The target is an acyl carrier protein from Streptomyces.

Target sequence: MTDTADRTAPVTAEDIRDWLADRVAFYLEVSADSIPPDVKFVEMGLDSVYAMTMCGDIEDRFELEVEPTIAWDHPTVAALTAHLHDVLGRR

Starting nanobody (VHH), numbered sequentially along the chain: EVQLVESGGGLVQAGGSLRLSCVASGIDISSDILAWYRQPPGNERDWVATIRGDVTYYADSVKGRFTVSRDNAKNTLYLQMNSLEPEDTATYYCWDANNSIWGQGTLVTVSS

Here is the predicted structure of the unmutated complex.
Amino acid sequence: MTDTADRTAPVTAEDIRDWLADRVAFYLEVSADSIPPDVKFVEMGLDSVYAMTMCGDIEDRFELEVEPTIAWDHPTVAALTAHLHDVLGRR
Amino acid sequence: EVQLVESGGGLVQAGGSLRLSCVASGIDISSDILAWYRQPPGNERDWVATIRGDVTYYADSVKGRFTVSRDNAKNTLYLQMNSLEPEDTATYYCWDANNSIWGQGTLVTVSS
Repeated sequence: MTDTADRTAPVTAEDIRDWLADRVAFYLEVSADSIPPDVKFVEMGLDSVYAMTMCGDIEDRFELEVEPTIAWDHPTVAALTAHLHDVLGRR
Repeated sequence: EVQLVESGGGLVQAGGSLRLSCVASGIDISSDILAWYRQPPGNERDWVATIRGDVTYYADSVKGRFTVSRDNAKNTLYLQMNSLEPEDTATYYCWDANNSIWGQGTLVTVSS
């Protein structure tokens, strides 16, 4: 039953992942295709200034409040995607 | 055929220096995010250094001793390792983030 319903809920994990990859690629000035989902941000050269910028971008994009440590607590595109998807699914 | 090949490893005394090279073939690495990792015997692979454009980043354990660089004309990534310590003993791997390709590794052994 439920399940014939179109699940056009606004945000999927894939949407979050793609958006995050695009943001990280923008900060690092590389193609979004070049952002491996399981490599830590610091290991790709994302410094603390850009990590803080990313926190602000997340808050604006998803209308959330996030801890400023979020990119350290969830330090890869994959981990941060899973975290945001879980947070957004509860609201 | 696309590959990364490391060289320059060997046995060196503590306090010594080595320069590792990673030569890419089949791809142009000049605009890629490139990194060095190392795997100490019996341990997991640890990040060492990254170069993106002209900006470099280092693990705390190697800051001030190691320098990553590249020569785009030679399609080569380098790691200059100075003031080597026995704890630096590992197999060193280069990595191209953009293509998700690892080299085969070069062994560095630092004796006390």

Nothing here is measured in a lab: every structure and every outcome is a computed prediction.

## Round 1: position 52

The variant with R to D at position 52 is compared with the running best, the starting design, and its predicted binding is worse. R52, in the binder's CDR2, rests against target L28, while the D variant cannot be placed reliably. A short, acidic side chain probably makes a poor substitute for a long, basic one.

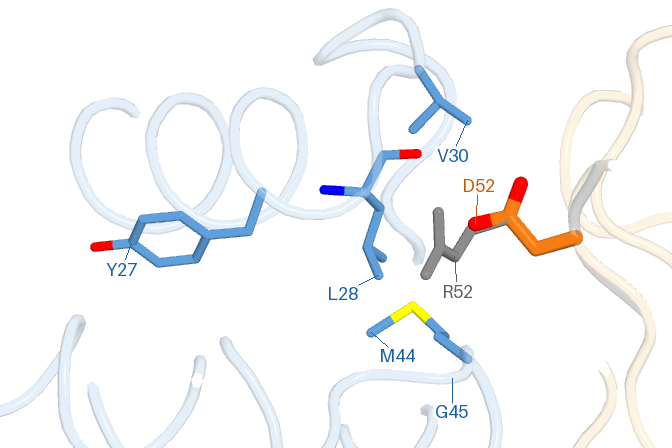
R to D at position 52, laid onto the earlier pose, with the old side chain gray, the new one orange, and target residues including L28, V30 and G45 blue. Dashes in these pictures mark polar contacts in a single prediction; the discussion ignores those that don't recur across predictions.

## Round 2: position 50

If T to H at position 50 is tested, it should come out behind the running best. T50, also in CDR2, hydrogen-bonds to the backbone of target E43. The H variant's pose is uncertain, and a bulky ring may not fit where the small hydroxyl-bearing side chain does.

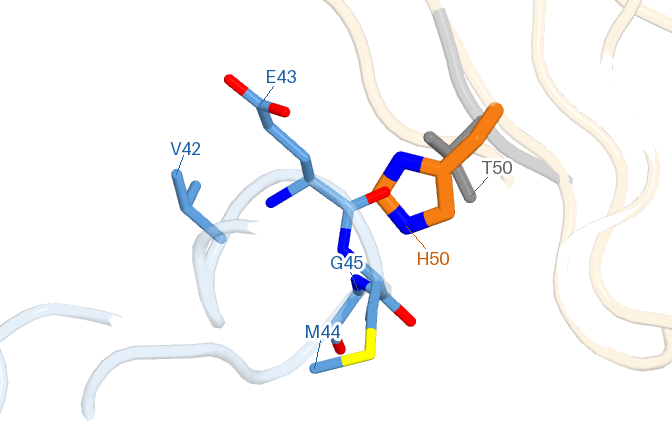
T to H at position 50, laid onto the earlier pose, with target V42, E43, M44 and G45.

## Round 3: position 52

With R to M at position 52, the complex is predicted to be looser than with the running best. M is long and greasy enough that it might replace R against target L28, yet no dependable binding mode emerges. This suggests that the charged tip of R matters too.

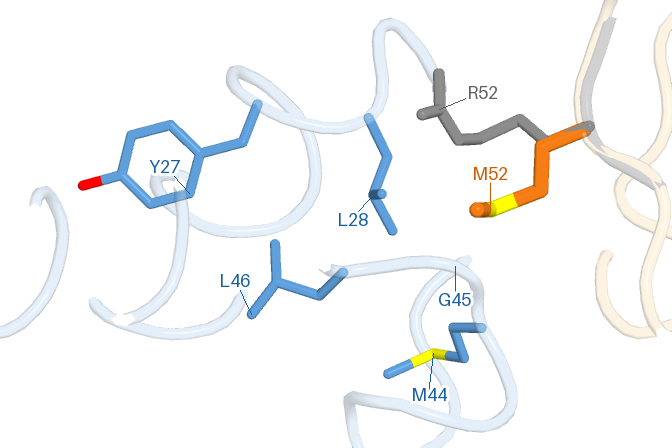
R to M at position 52, laid onto the earlier pose, with target Y27, L28, M44 and G45.

## Round 4: position 57

For Y to A at position 57, predicted affinity goes down. Y57, in CDR2, lies against target loop residues G45 and D47 and hydrogen-bonds to the G45 backbone. A removes both ring and hydroxyl, so their roles cannot be separated here, and the variant has no trustworthy pose.

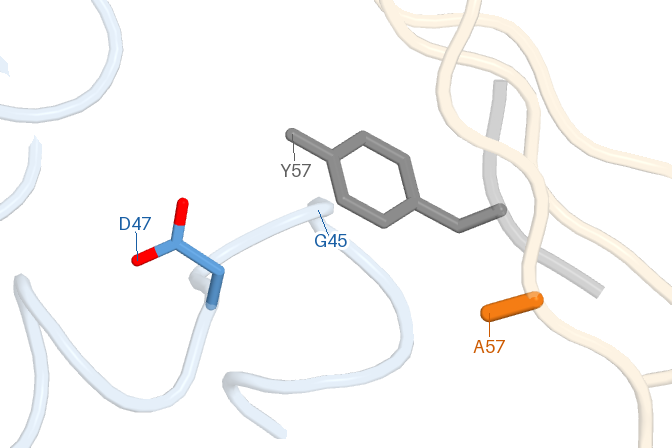
Y to A at position 57, with target G45 and D47.

## Round 5: position 57

With Y to H at position 57, the binder is expected to hold the target less firmly. H keeps a ring and can hydrogen-bond, but the placement of this variant is unresolved. Its smaller, more polar ring may cover target G45 and D47 less well.

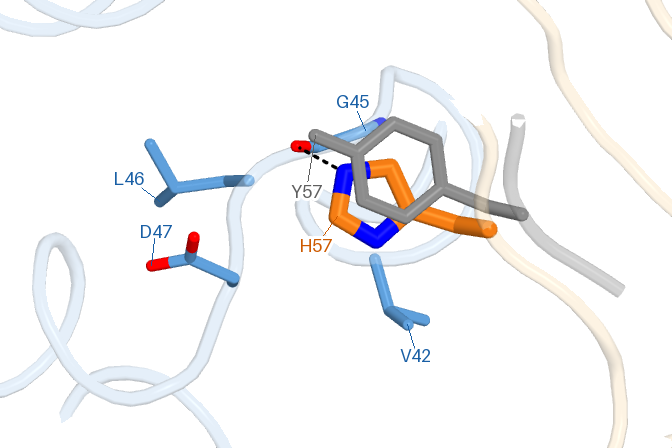
Y to H at position 57, with target V42, G45, L46 and D47.

## Round 6: position 33

The variant with I to V at position 33 is judged a worse binder than the running best in the prediction. I33, in CDR1, touches the hydrophobic side chains of target L28 and V30. V is only one carbon smaller, yet the modelled complex becomes unreliable, which hints that reach matters here.

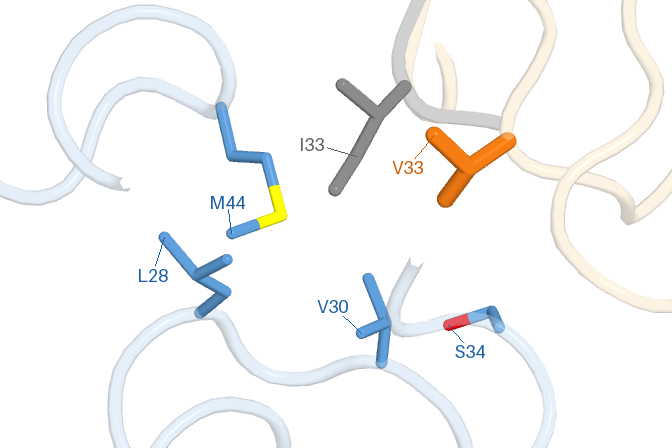
I to V at position 33, with target L28, V30 and M44.

## Round 7: position 57

Y to F at position 57 is predicted to come out ahead of the running best. F57 still lies against target G45 and D47, but the hydrogen bond to the G45 backbone is gone, and binder I33 loses touch with target V30. These losses do not explain the gain. Taken with the A and H variants, the result suggests that the site wants a large, nonpolar ring and can spare the hydroxyl. F57 is carried forward into the running best.

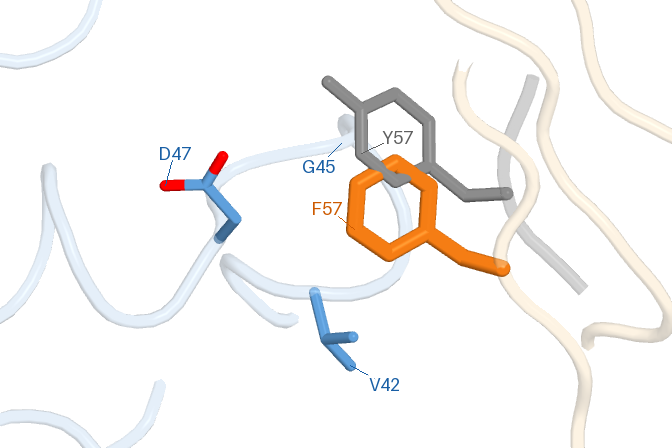
Y to F at position 57, with target V42, G45 and D47.

## Round 8: position 33

With I to T at position 33, the complex is likely far looser than with the running best, according to the prediction. Binder I33 now contacts only target L28, and the T variant cannot be positioned with confidence. T is shorter and brings a hydroxyl to a greasy contact, and either could be costly.

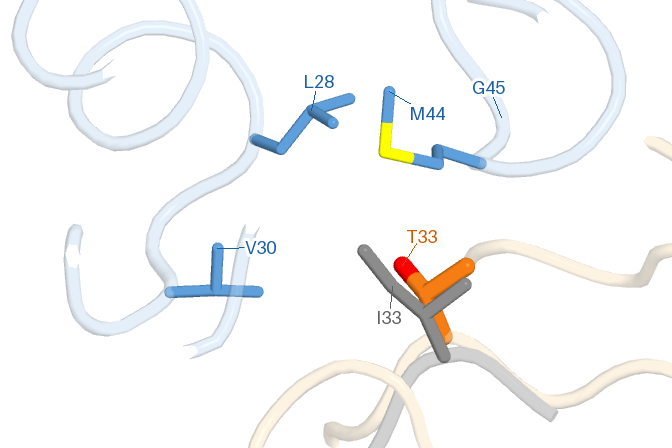
I to T at position 33, with target L28, V30 and M44.

## Round 9: position 33

For I to V at position 33, this time alongside F57, predicted affinity drops sharply. The pose is again uncertain. Since V is nonpolar and still loses, the polarity of T is unlikely to be the whole story: the full length of I seems needed against target L28.

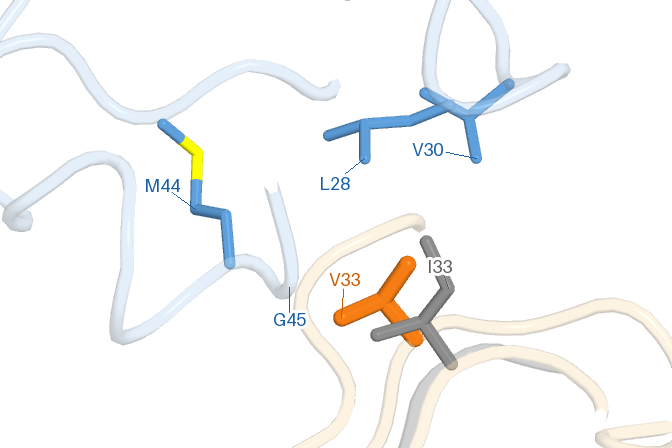
I to V at position 33, with target L28, V30 and G45.

## Round 10: position 52

With R to H at position 52, the binder is expected to hold the target far less firmly. In the running best, R52 does more than at the start: it touches target L28 and G45, hydrogen-bonds to the G45 backbone and forms a salt bridge with D47. The H variant yields no credible pose. Being shorter and mostly neutral, H probably cannot sustain that network.

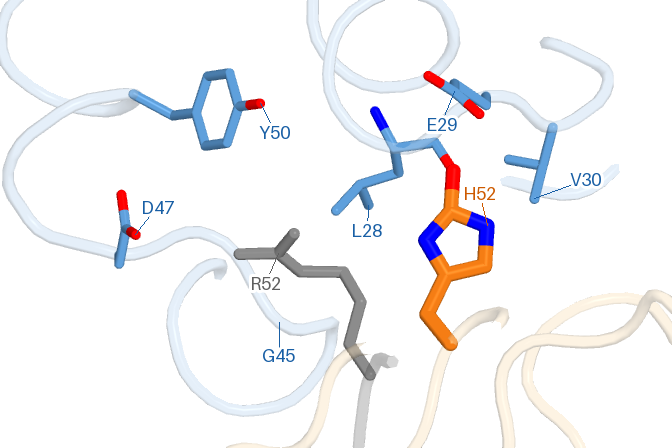
R to H at position 52, with target L28, G45 and D47.

## Round 11: position 98

Set against the running best, the variant with N to I at position 98 is predicted to bind about equally well. This CDR3 residue hydrogen-bonds to target S34 through its own backbone, so the bond survives the swap. I98 adds a contact with target V30, but to no evident benefit, and N98 stays.

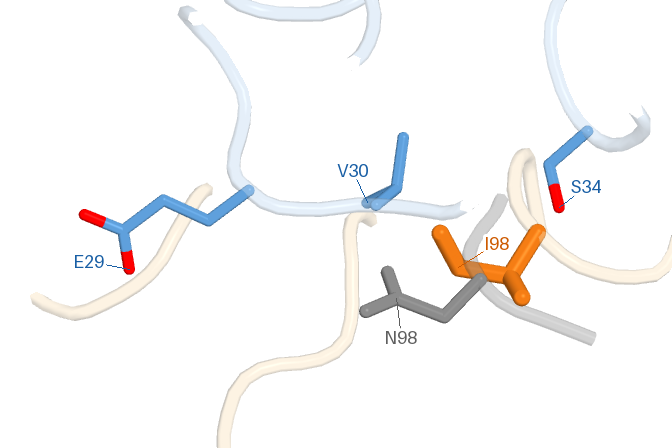
N to I at position 98, with target E29, V30 and S34.

## Round 12: position 97

A to L at position 97 should come out far ahead of the running best in predicted binding. A97, in CDR3, only grazes target S34, whereas L97 nestles against V30, S34 and M44. The larger, branched side chain appears to fill a mostly hydrophobic hollow that A leaves open. L97 joins F57 in the running best.

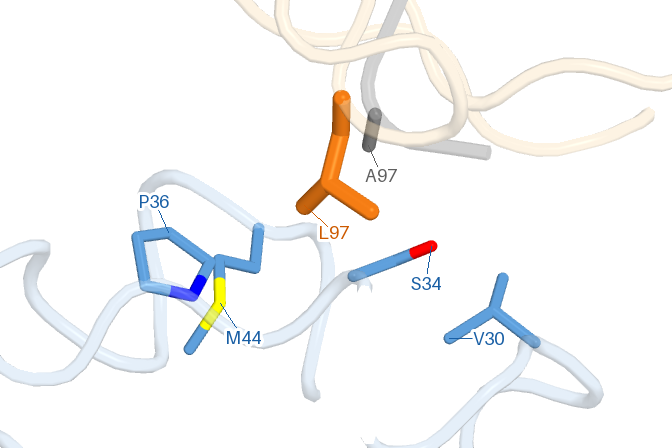
A to L at position 97, with target V30, S34, P36 and M44.

## Round 13: position 50

With T to E at position 50, the modelled complex is far looser than with the running best. Binder T50 sits against target E43 and hydrogen-bonds to its backbone, while the E variant finds no convincing placement. Both H and E are larger than T, so crowding is a plausible shared cause. E may add repulsion from the acidic E43.

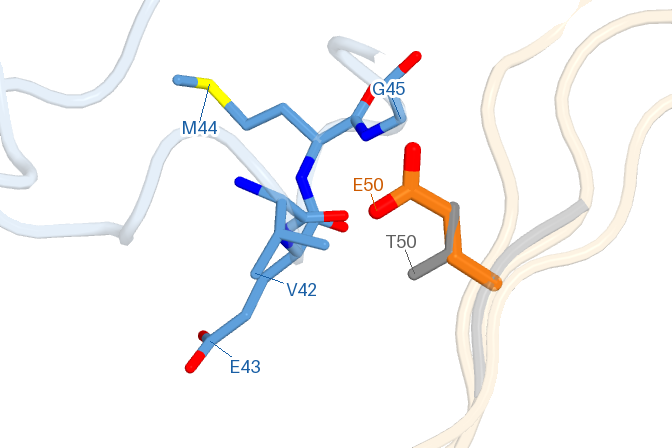
T to E at position 50, laid onto the earlier pose, with target V42, E43, M44 and G45.

## Round 14: position 52

For R to A at position 52, predicted affinity falls steeply. In the running best, R52 no longer touches target L28, but retains its contact and backbone hydrogen bond with G45 and its salt bridge with D47. A methyl group cannot form either polar link, and the variant's pose is unresolved. D, M, H and A all lack the long, positively charged side chain that this site seems to need.

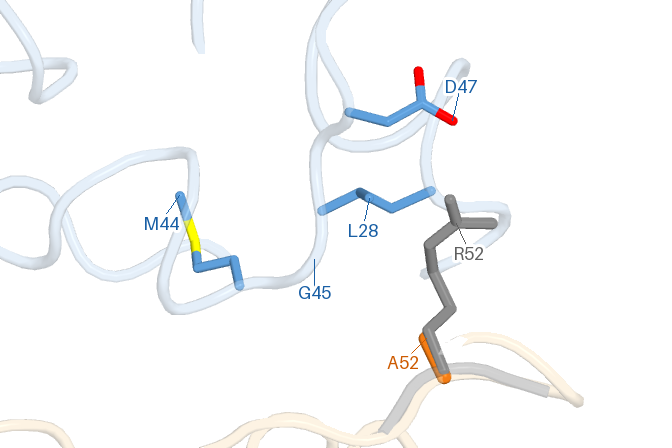
R to A at position 52, laid onto the earlier pose, with target L28, G45 and D47.

## Round 15: position 97

With L to F at position 97, the binder is predicted to hold the target less firmly. F97 keeps the contact with target M44 but gives up V30 and S34, and binder W95 comes away from target P36. The rigid ring is hydrophobic, but apparently the wrong shape for the hollow.

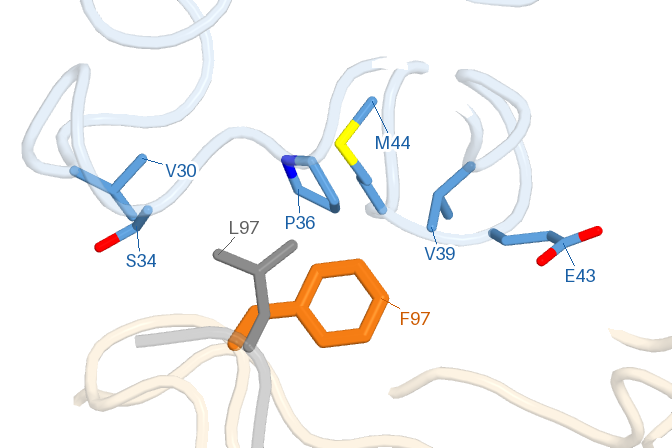
L to F at position 97, with target V30, S34, P36 and M44.

## Round 16: position 97

The variant with L to Q at position 97 is judged far worse than the running best in predicted binding. Of the target residues that L97 touches, Q97 reaches only M44. Binder Y37 also stops packing against target E43, and binder N98 loses its backbone hydrogen bond to target S34. Q is close to L in size, so its polar amide is probably what suits this greasy site poorly.

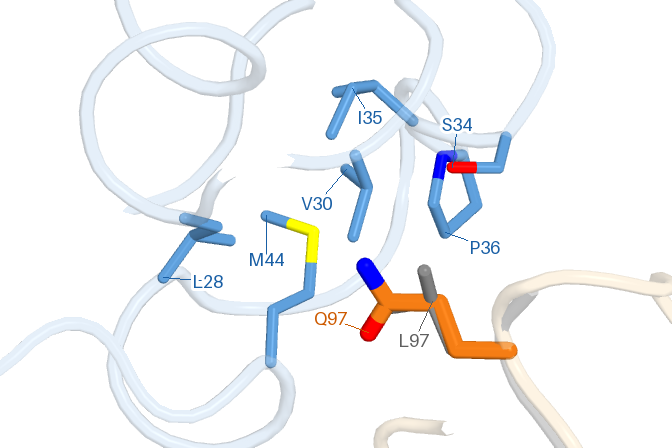
L to Q at position 97, with target V30, S34 and M44.

## The best design

The best design overall comes from round 12 and carries two mutations, Y to F at position 57 and A to L at position 97. It has a confidently modelled interface and is predicted to bind far better than the start.

Final sequence: EVQLVESGGGLVQAGGSLRLSCVASGIDISSDILAWYRQPPGNERDWVATIRGDVTFYADSVKGRFTVSRDNAKNTLYLQMNSLEPEDTATYYCWDLNNSIWGQGTLVTVSS

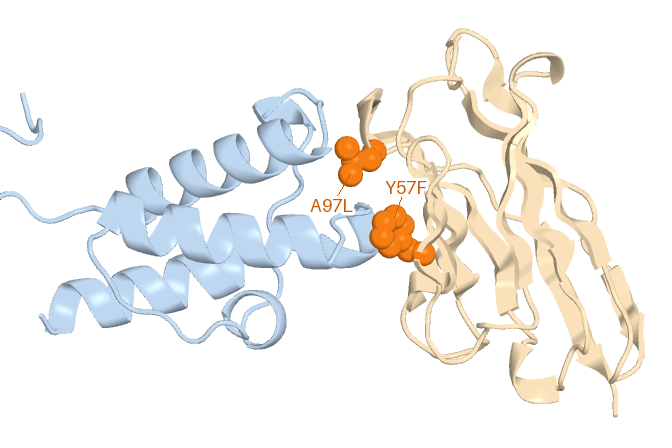
The whole final complex, with the target pale blue, the binder pale orange and the side chains that differ from the start as orange spheres.

## What this target wants

The predictions favor well-fitted aliphatic side chains on the target's hydrophobic surface: binder L97 against V30, S34 and M44, and binder I33 against L28. At the target's G45 and D47 loop, they favor a nonpolar aromatic ring at binder position 57 and the reach and positive charge of R at position 52. Beside target E43, they favor the small, hydrogen-bonding T at position 50.

The binder's framework residues Y37 and W47 also meet target E43, and its W95 rests on target P36, though none of these is mutated here. Binder position 98 contributes through its backbone and accepts either N or I.

The predictions disfavor shortening I33, replacing R52, putting a larger or acidic residue at 50, and using a small or more polar one at 57. At 97 they disfavor a side chain that is too small, aromatic or polar.